Antibody variants against an HPt domain-containing protein

The target was an HPt domain-containing protein from unclassified Bacteroidota.

Target sequence, possibly a single domain of the protein: MSFNKKYDLAQLIDAVGTGDDLKRMLGIFAESTPKILASLNDNYINNNLDGVAESAHKLKATIDILKIAELQVVIRKMDRLPTVIENQDDLPQMINTTNTIMNQVISEIQTTYL

Starting Fv, with the heavy chain (HC) and light chain (LC) each numbered sequentially: VH: EVQLVESGGGLIQPGGSLRLSCAASGLTVSDSDMSWVRQAPGKGLEWVSVILLLGVTFYADSVKGRFTISRDNSKNTLYLQMNSLRAEDTAVYYCARLGGRKSSWGQGTLVTVSS VL: DIQMTQSPSSLSASVGDRVTITCQASQDIGISLNWYQQKPGKAPKLLIYDADVLQTGVPSRFSGSGSGTDFTFTISSLQPEDIATYYCQQSSFYPATFGQGTRLEIK

Predicted complex (target, then binder):
């Protein structure tokens, strides 16, 4: 049932169909997203707020096109660092949520479509 | 510092083809959503196309089927292939990283489509 | 496609005036609205993103507010260098449409 999904491919499918192009785009997602998450985590560990924000910014469009609703607010809060410095207060939780949900979406896409 | 430099504009007859280039420095085109935006003389901004990090592309209805956005990651360059050009395609064409932090625009390149 | 309607289309004000420009989306775009300034002969420049976040280096007299379909851009005290055309742009859907622009002039 669609109620358990953390993502929605409708907009991507409308753009590229359900054939080889969809599979290719989801392959790019599965390959590139772990690398961006690694950069996000490395920047967080090194207290590099500008690097956290840059890594978050790279994920924003992917989160939006895949309709990963639980991350839309979180990714934007991180993207605004250090300009909106109060967002740092919840940064550990935001990092954990991003990793948890994004790794789940990667795994589900790999299993279902790749 | 981010710099985006467009090239390839010029005068072309209706029905012709032109390829615009946007050389980027200070950002990696494969790591960002990259857009083309155009502005006809004396008119407002019109969003034309985007290529997303995932490689998926979207187009304005006015150019769909005629224009193709692409990138060459080894040259760090964004392209717009424009085919079947019409007079209404006459505009300054900007490449841009739209919205959000590190938003950046090139200087634009003029495309004139006239007999 | 999402239509973005700006009001007014043109505006004349005096230095020191408070200036307000509105932008209305044809459907709910959340907070995914950006404001750009374009001076004559120049490329556009982002002032505000995500409805109310001021871009680095933009003077604090500029501000934005709103969510859903109705958004407001404000210059609290107009300066001579603020002569420009201002555009809103939604980034919630593709095509990522611009408003038609508001030309601002000094009286």
């Amino acid at each position: 049932m669609s109620f358990n999904k953390k993502y929605d491919l409708a907009q991507l499918i409308d753009a590229v169909g359900t054939g080889d192009d969809l599979k290719r785009m989801l392959g790019i997602f599965a390959e590139s997203t772990p690398k961006i998450l690694a950069s996000l985590n490395d920047n967080y560990i090194n207290n590099n707020l500008d690097g956290v924000a840059e890594s978050a910014h790279k994920l924003k469009a992917t989160i939006d096109i895949l309709k990963i609703a639980e991350l839309q607010v979180v990714i934007r809060k991180m993207d605004r660092l250090p300009t909106v410095i109060e967002n740092q207060d919840d940064l550990p939780q935001m990092i954990n949520t991003t990793n948890t949900i994004m790794n789940q979406v990667i795994s589900e896409i790999q299993t279902t479509y790749l | 510092e981010v710099q985006l430099v467009e090239s390839g504009g010029g005068l072309i007859q209706p029905g012709g083809s032109l390829r615009l280039s946007c050389a980027a420095s200070g950002l990696t085109v494969s790591d960002s959503d990259m857009s083309w935006v155009r502005q006809a003389p004396g008119k407002g901004l019109e969003w034309v196309s985007v290529i997303l990090l995932l490689g998926v592309t979207f187009y304005a209805d006015s150019v769909k089927g005629r224009f193709t956005i692409s990138r060459d990651n080894s040259k760090n360059t964004l392209y717009l292939q424009m085919n079947s050009l019409r007079a209404e395609d006459t505009a300054v064409y900007y490449c841009a990283r739209l919205g959000g932090r590190k938003s950046s625009w090139g200087q634009g390149t003029l495309v004139t489509v006239s007999s | 496609d999402i239509q973005m309607t700006q009001s007014p289309s043109s505006l004349s004000a005096s230095v020191g005036d408070r200036v307000t420009i509105t932008c209305q989306a044809s459907q709910d775009i959340g907070i995914s609205l950006n404001w750009y300034q374009q001076k004559p002969g120049k490329a556009p420049k982002l002032l505000i993103y995500d409805a109310d976040v001021l871009q680095t280096g933009v003077p604090s007299r500029f501000s934005g507010s709103g969510s859903g379909t109705d958004f407001t851009f404000t210059i609290s005290s107009l300066q001579p260098e603020d002569i420009a055309t201002y555009y809103c742009q939604q980034s919630s859907f593709y095509p990522a449409t611009f408003g038609q622009g508001t030309r601002l002039e000094i009286k």

Every structure and binding effect described here was predicted by computation, not measured.

1. HC L53F with LC S91D/F93N outperformed the starting design in silico and became the current lead. HC F53 kept leucine's contacts with target I36 and K58, using a larger nonpolar surface. Neither original LC residue had held a steady contact, whereas N93 hydrogen-bonded to target K67 and D91 grazed target D64 and R76. The three changes arrived together, so none could be credited alone.

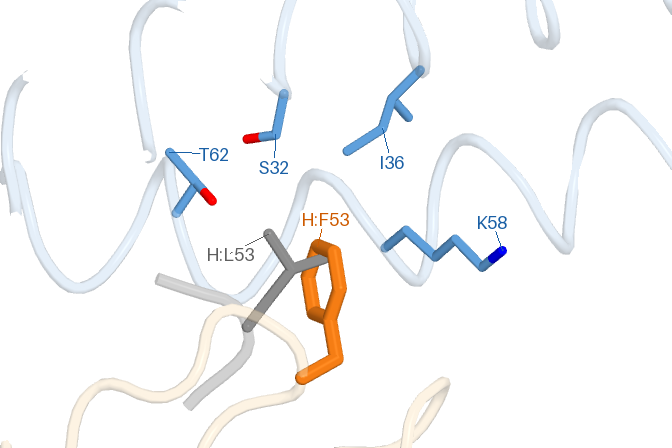
HC L53F near target I36 and K58, with the old side chain gray, the new one orange and target residues blue. Here and below, any dashes link polar atoms that lie close in one sampled model; the text follows the consensus of the predictions, so the two can differ.

2. LC N93D was predicted to diminish binding relative to the current lead. In CDR-L3, the hydrogen bond to target K67 became a salt bridge. A charged group costs more to strip of water than a neutral amide, and the pairing may not have repaid that cost.

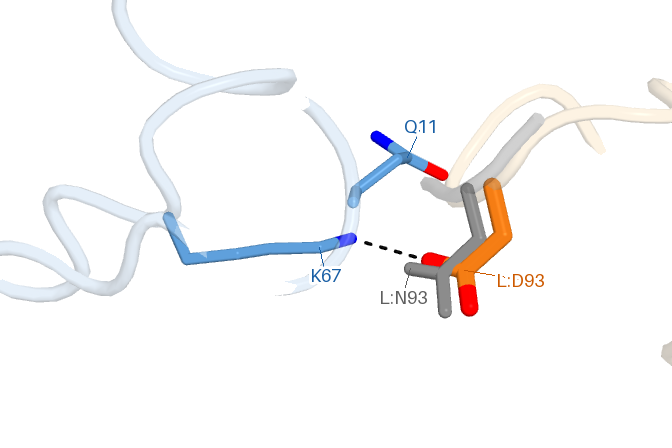
LC N93D beside target Q11 and K67.

3. HC F53L/F58L underperformed the current lead in silico. Of these two CDR-H2 positions, 53 kept target K58 but lost I36, while 58 kept target I65 but lost A15. The smaller leucines probably covered this largely nonpolar surface less fully, although their effects were not separated.

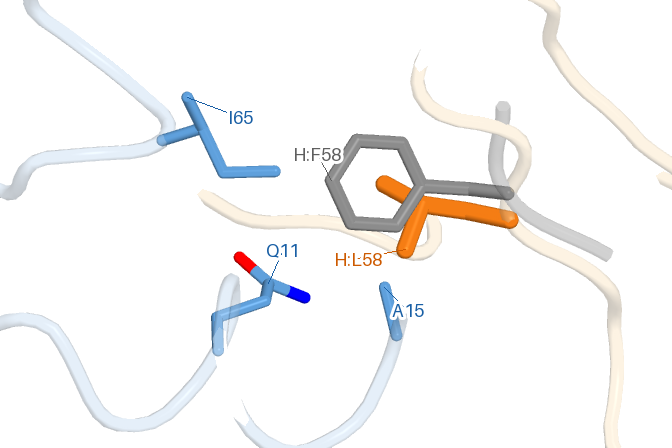
HC F58L with target Q11, A15 and I65.

4. The LC D52S/N93Y variant was expected to be a weaker binder than the current lead. LC position 52 made no lasting contact in either form. Tyrosine at LC 93 only brushed target K67, where asparagine had hydrogen-bonded, and neighbouring LC Y94 lost its packing against target I65. The bulky ring may have unsettled CDR-L3.

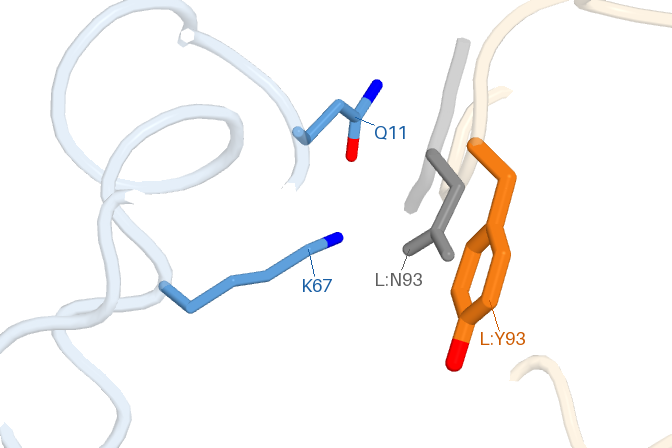
LC N93Y near target Q11 and K67.

5. HC D31G with LC Y49F/N93H was predicted to diminish binding sharply. Glycine removed the CDR-H1 salt bridge to target K58, and histidine lost the hydrogen bond to target K67, as did the adjacent LC S92 backbone. In the framework, LC F49 still grazed target R80 but no longer T83. Several polar losses may have added up.

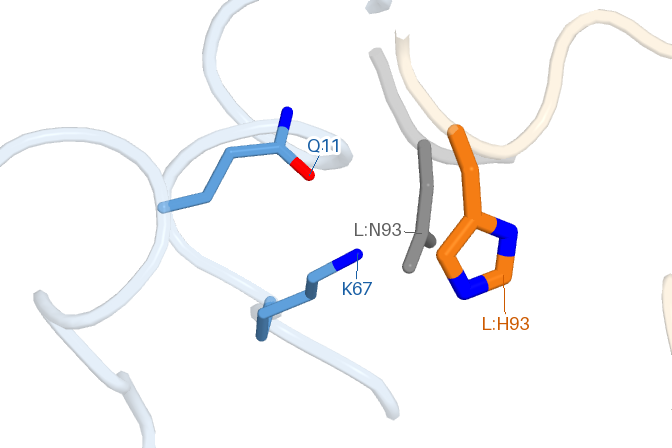
LC N93H alongside target Q11 and K67.

6. HC F58Y/R101G gave a weaker predicted binder than the current lead. Tyrosine hydrogen-bonded to the backbone of target Q11 and stayed against A15, but left I65. Glycine in CDR-H3 gave up arginine's salt bridge and backbone hydrogen bond to target D79. Either loss could have outweighed the new bond.

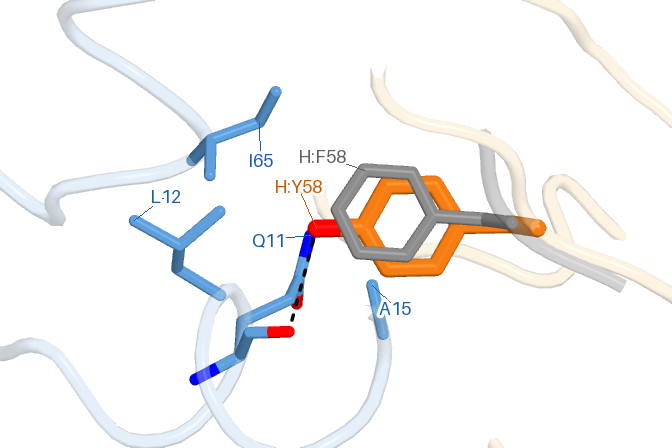
HC F58Y among target Q11, L12, A15 and I65.

7. HC F58E/G99I with LC Y94R underperformed by a wide margin in silico. HC I99 settled against target H57 and LC R94 bonded to the backbone of target A61, but both aromatic contacts with target I65 were gone and the antibody shifted on the target. Replacing two rings with charges probably suited that hydrophobic spot poorly.

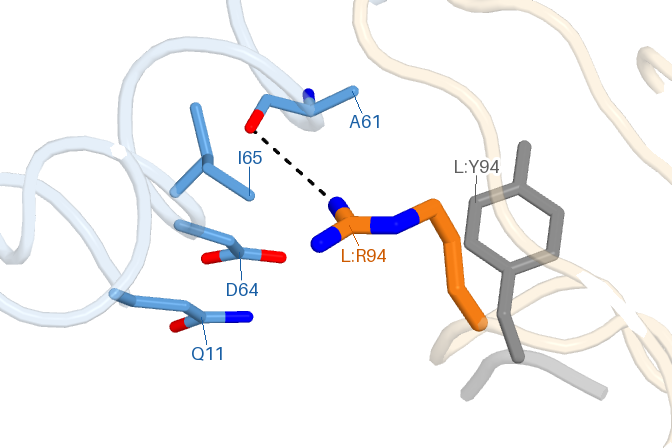
LC Y94R near target A61 and I65, with the old binder laid onto the new pose.

8. HC G99D left predicted binding about the same, and the current lead stood. Glycine had only skimmed target H57 and K60, while aspartate rested against H57 and hydrogen-bonded to it. HC K102 lost its own contact with that histidine, so one interaction may simply have replaced another.

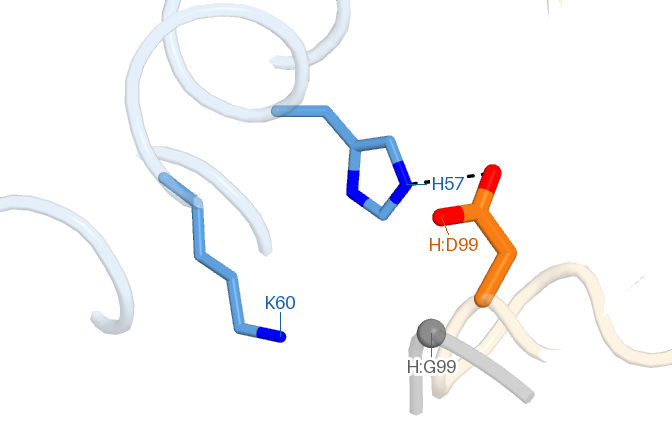
HC G99D beside target H57 and K60.

9. HC L52Y performed on a par with the current lead in silico and was not kept. The larger CDR-H2 side chain lay against target A61 and I65, which leucine had scarcely reached. However, LC Y94 lost target I65 and HC D31 lost its salt bridge to target K58, plausibly cancelling the gains.

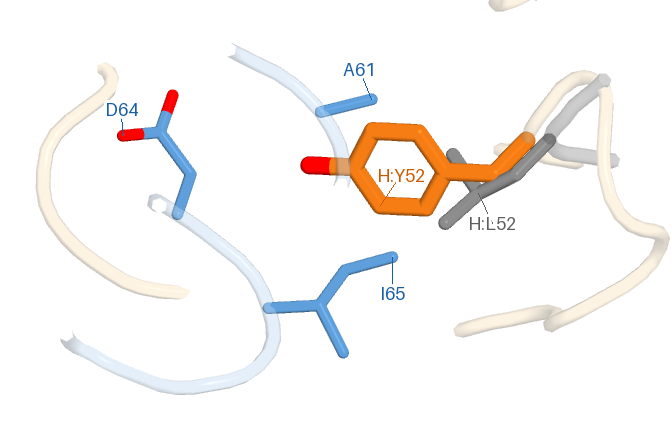
HC L52Y with target A61, D64 and I65.

10. HC D31Q made little difference to predicted binding and was set aside. A hydrogen bond to target K58 replaced the salt bridge, suggesting that a neutral polar partner served this lysine about as well as a charged one.

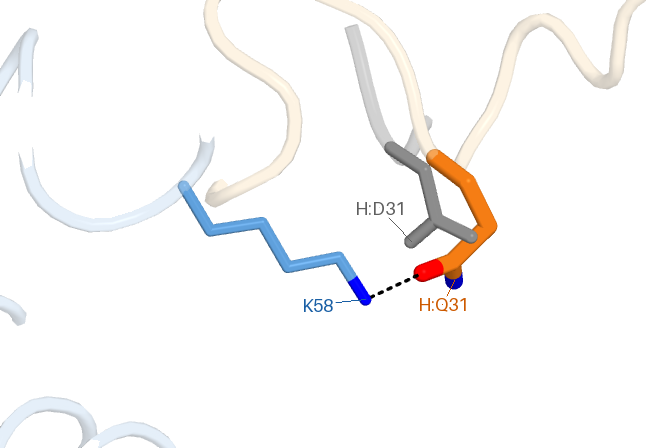
HC D31Q next to target K58.

11. LC Y94A was expected to make a much weaker binder. Tyrosine had packed against target I65, whereas alanine merely brushed target Q11. This single change isolated the value of the CDR-L3 tyrosine, whose ring likely shielded the isoleucine from water as a methyl group could not.

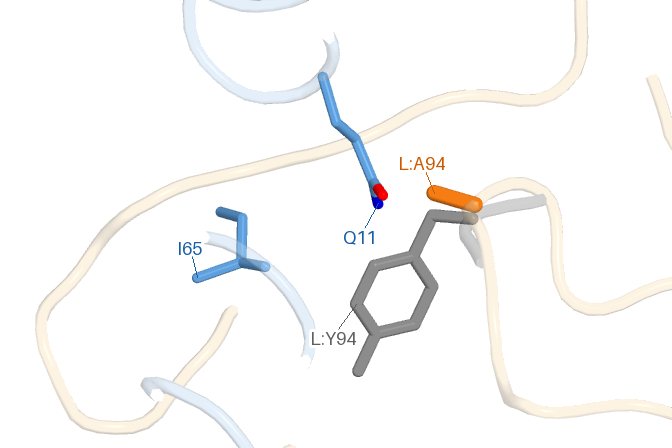
LC Y94A with target Q11 and I65.

12. LC Y49E/N93E underperformed the current lead in silico. LC E49 traded light contacts with target R80 and T83 for a salt bridge to K60, and LC E93 turned the hydrogen bond to target K67 into another. Yet E49 also sat near the negative target D79, which lost its bonds to HC R101. Repulsion there may have offset the new pairs.

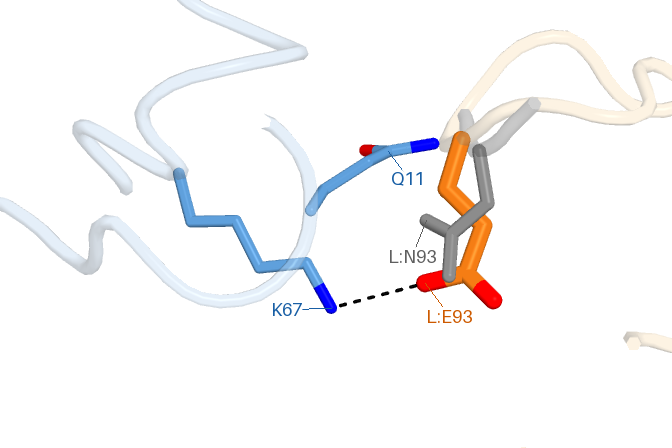
LC N93E beside target Q11 and K67.

13. HC D31Q with LC V53E was predicted to bind about as well as the current lead, which stayed in place. Glutamine again hydrogen-bonded to target K58. In CDR-L2, glutamate preserved valine's packing against target R80 and added a salt bridge, perhaps worth little in competition with water.

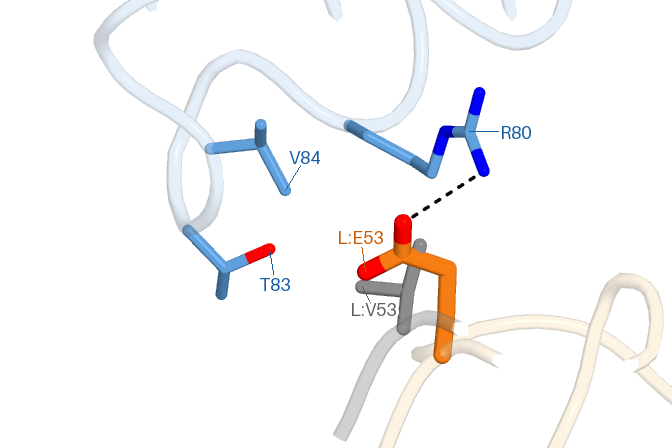
LC V53E near target R80, T83 and V84.

14. HC F53Q with LC Y49D/Y94R diminished predicted binding. Glutamine made only glancing contact with target I36 and K58, where phenylalanine had packed. LC R94 exchanged target I65 for a backbone hydrogen bond with Q11, and LC D49 remained at the fringe of target R80. Lost aromatic packing was a plausible cause, though no change was isolated.

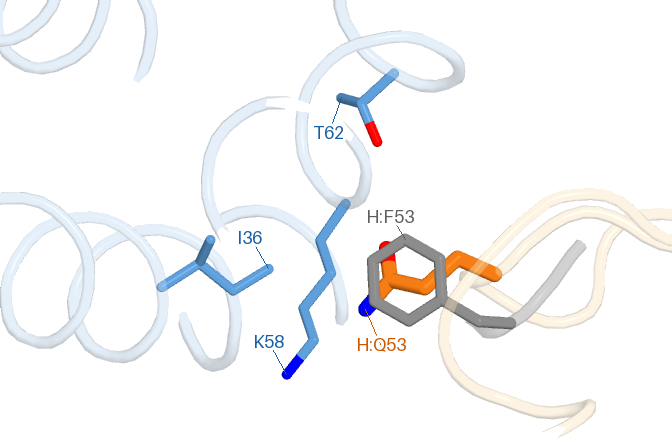
HC F53Q with target I36, K58 and T62.

15. LC G30L/S92I was predicted to boost binding, and this variant became the current lead. Leucine in CDR-L1 reached target Q72, where glycine had made no stable contact. LC I92 lost serine's backbone hydrogen bond to target K67 and lightly touched D64, K67, Q72 and R76. Added nonpolar surface may have outweighed both that loss and the loss of the HC R101 bonds to target D79.

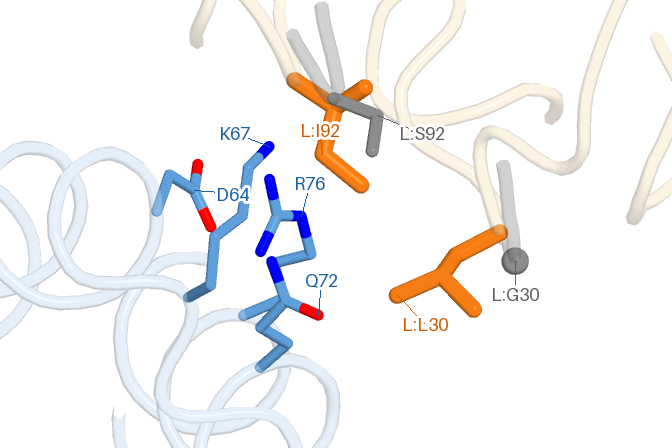
LC G30L/S92I among target D64, K67, Q72 and R76.

16. LC S32L greatly underperformed the new lead in silico. Serine's hydrogen bond to target R76 gave way to leucine packing, while LC L30 lost target Q72 and HC D31 lost its salt bridge to target K58. The larger side chain may have crowded CDR-L1 and disturbed contacts farther away.

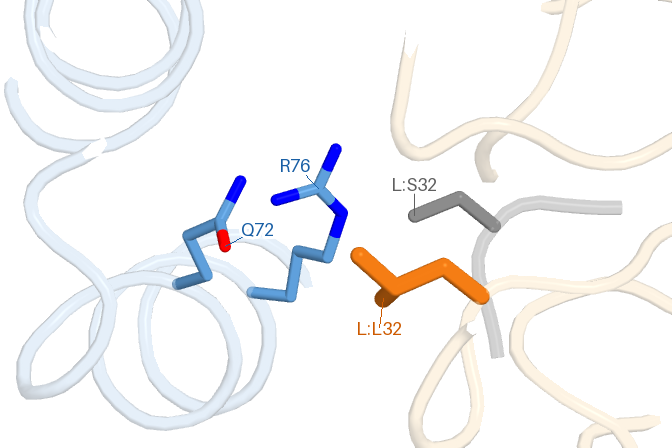
LC S32L beside target Q72 and R76.

17. With LC D50S, expected binding was essentially unchanged, so the current lead was retained. Serine still lay against target R80 but could not form aspartate's salt bridge. New contacts, including a salt bridge from LC D91 to target K60, may have compensated.

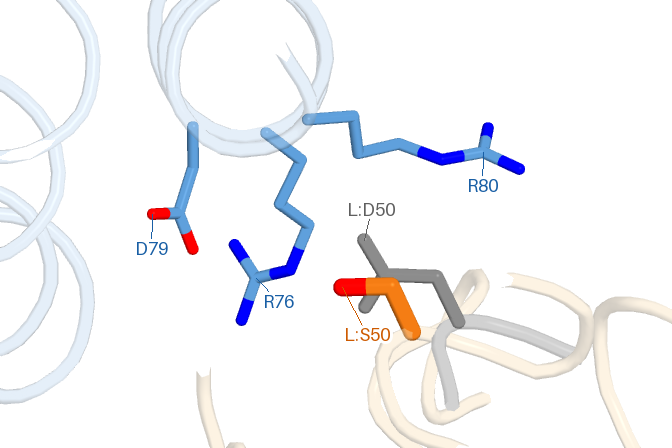
LC D50S near target R76, D79 and R80.

18. LC S32A outperformed the current lead in silico and was kept. Alanine gave up the hydrogen bond to target R76 and only grazed it, and LC D52 lost a salt bridge to target R80. Meanwhile, LC L30 gained target V73 and HC R101 recovered its bonds to target D79. Taken with the leucine result, this suggested that small size mattered more here than hydrogen bonding.

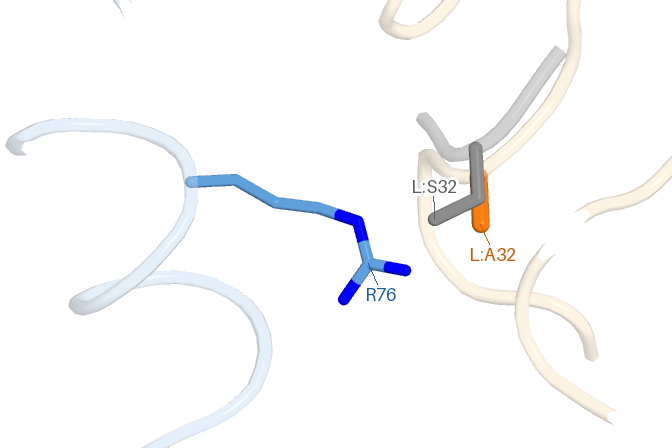
LC S32A next to target R76.

Variant 18 was the best overall, carrying HC L53F and LC G30L/S32A/S91D/S92I/F93N. It was expected to be a far stronger binder than the starting design, and its interface was modelled with confidence.

Final sequence: VH: EVQLVESGGGLIQPGGSLRLSCAASGLTVSDSDMSWVRQAPGKGLEWVSVILFLGVTFYADSVKGRFTISRDNSKNTLYLQMNSLRAEDTAVYYCARLGGRKSSWGQGTLVTVSS VL: DIQMTQSPSSLSASVGDRVTITCQASQDILIALNWYQQKPGKAPKLLIYDADVLQTGVPSRFSGSGSGTDFTFTISSLQPEDIATYYCQQDINYPATFGQGTRLEIK

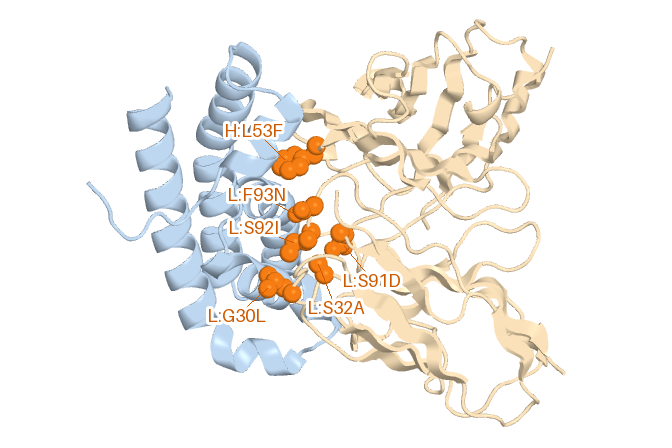
The final complex, with the target pale blue, the binder pale orange and side chains that differ from the start as orange spheres.

The predictions favored aromatic cover for the target's nonpolar helical surface. The clearest case was LC Y94 against target I65. HC F58 against target A15 and I65, and HC F53 against target I36 and K58, fitted the same pattern, although they were changed only in combinations. Around target Q72, V73 and R76, the predictions preferred the nonpolar pair LC L30 and I92, with a small alanine at LC 32.

Among polar contacts, they favored neutral asparagine at LC 93 for target K67 and accepted aspartate or glutamine at HC 31 for target K58. The final model also paired HC R101, HC K102 and LC D91 with target D79, E54 and R76, respectively, though none was tested alone. Variants that added salt bridges to target K67 or R80 brought no predicted gain. Above all, the predictions argued against bulk at LC 32 and against replacing the rings over target I65 with small or charged side chains.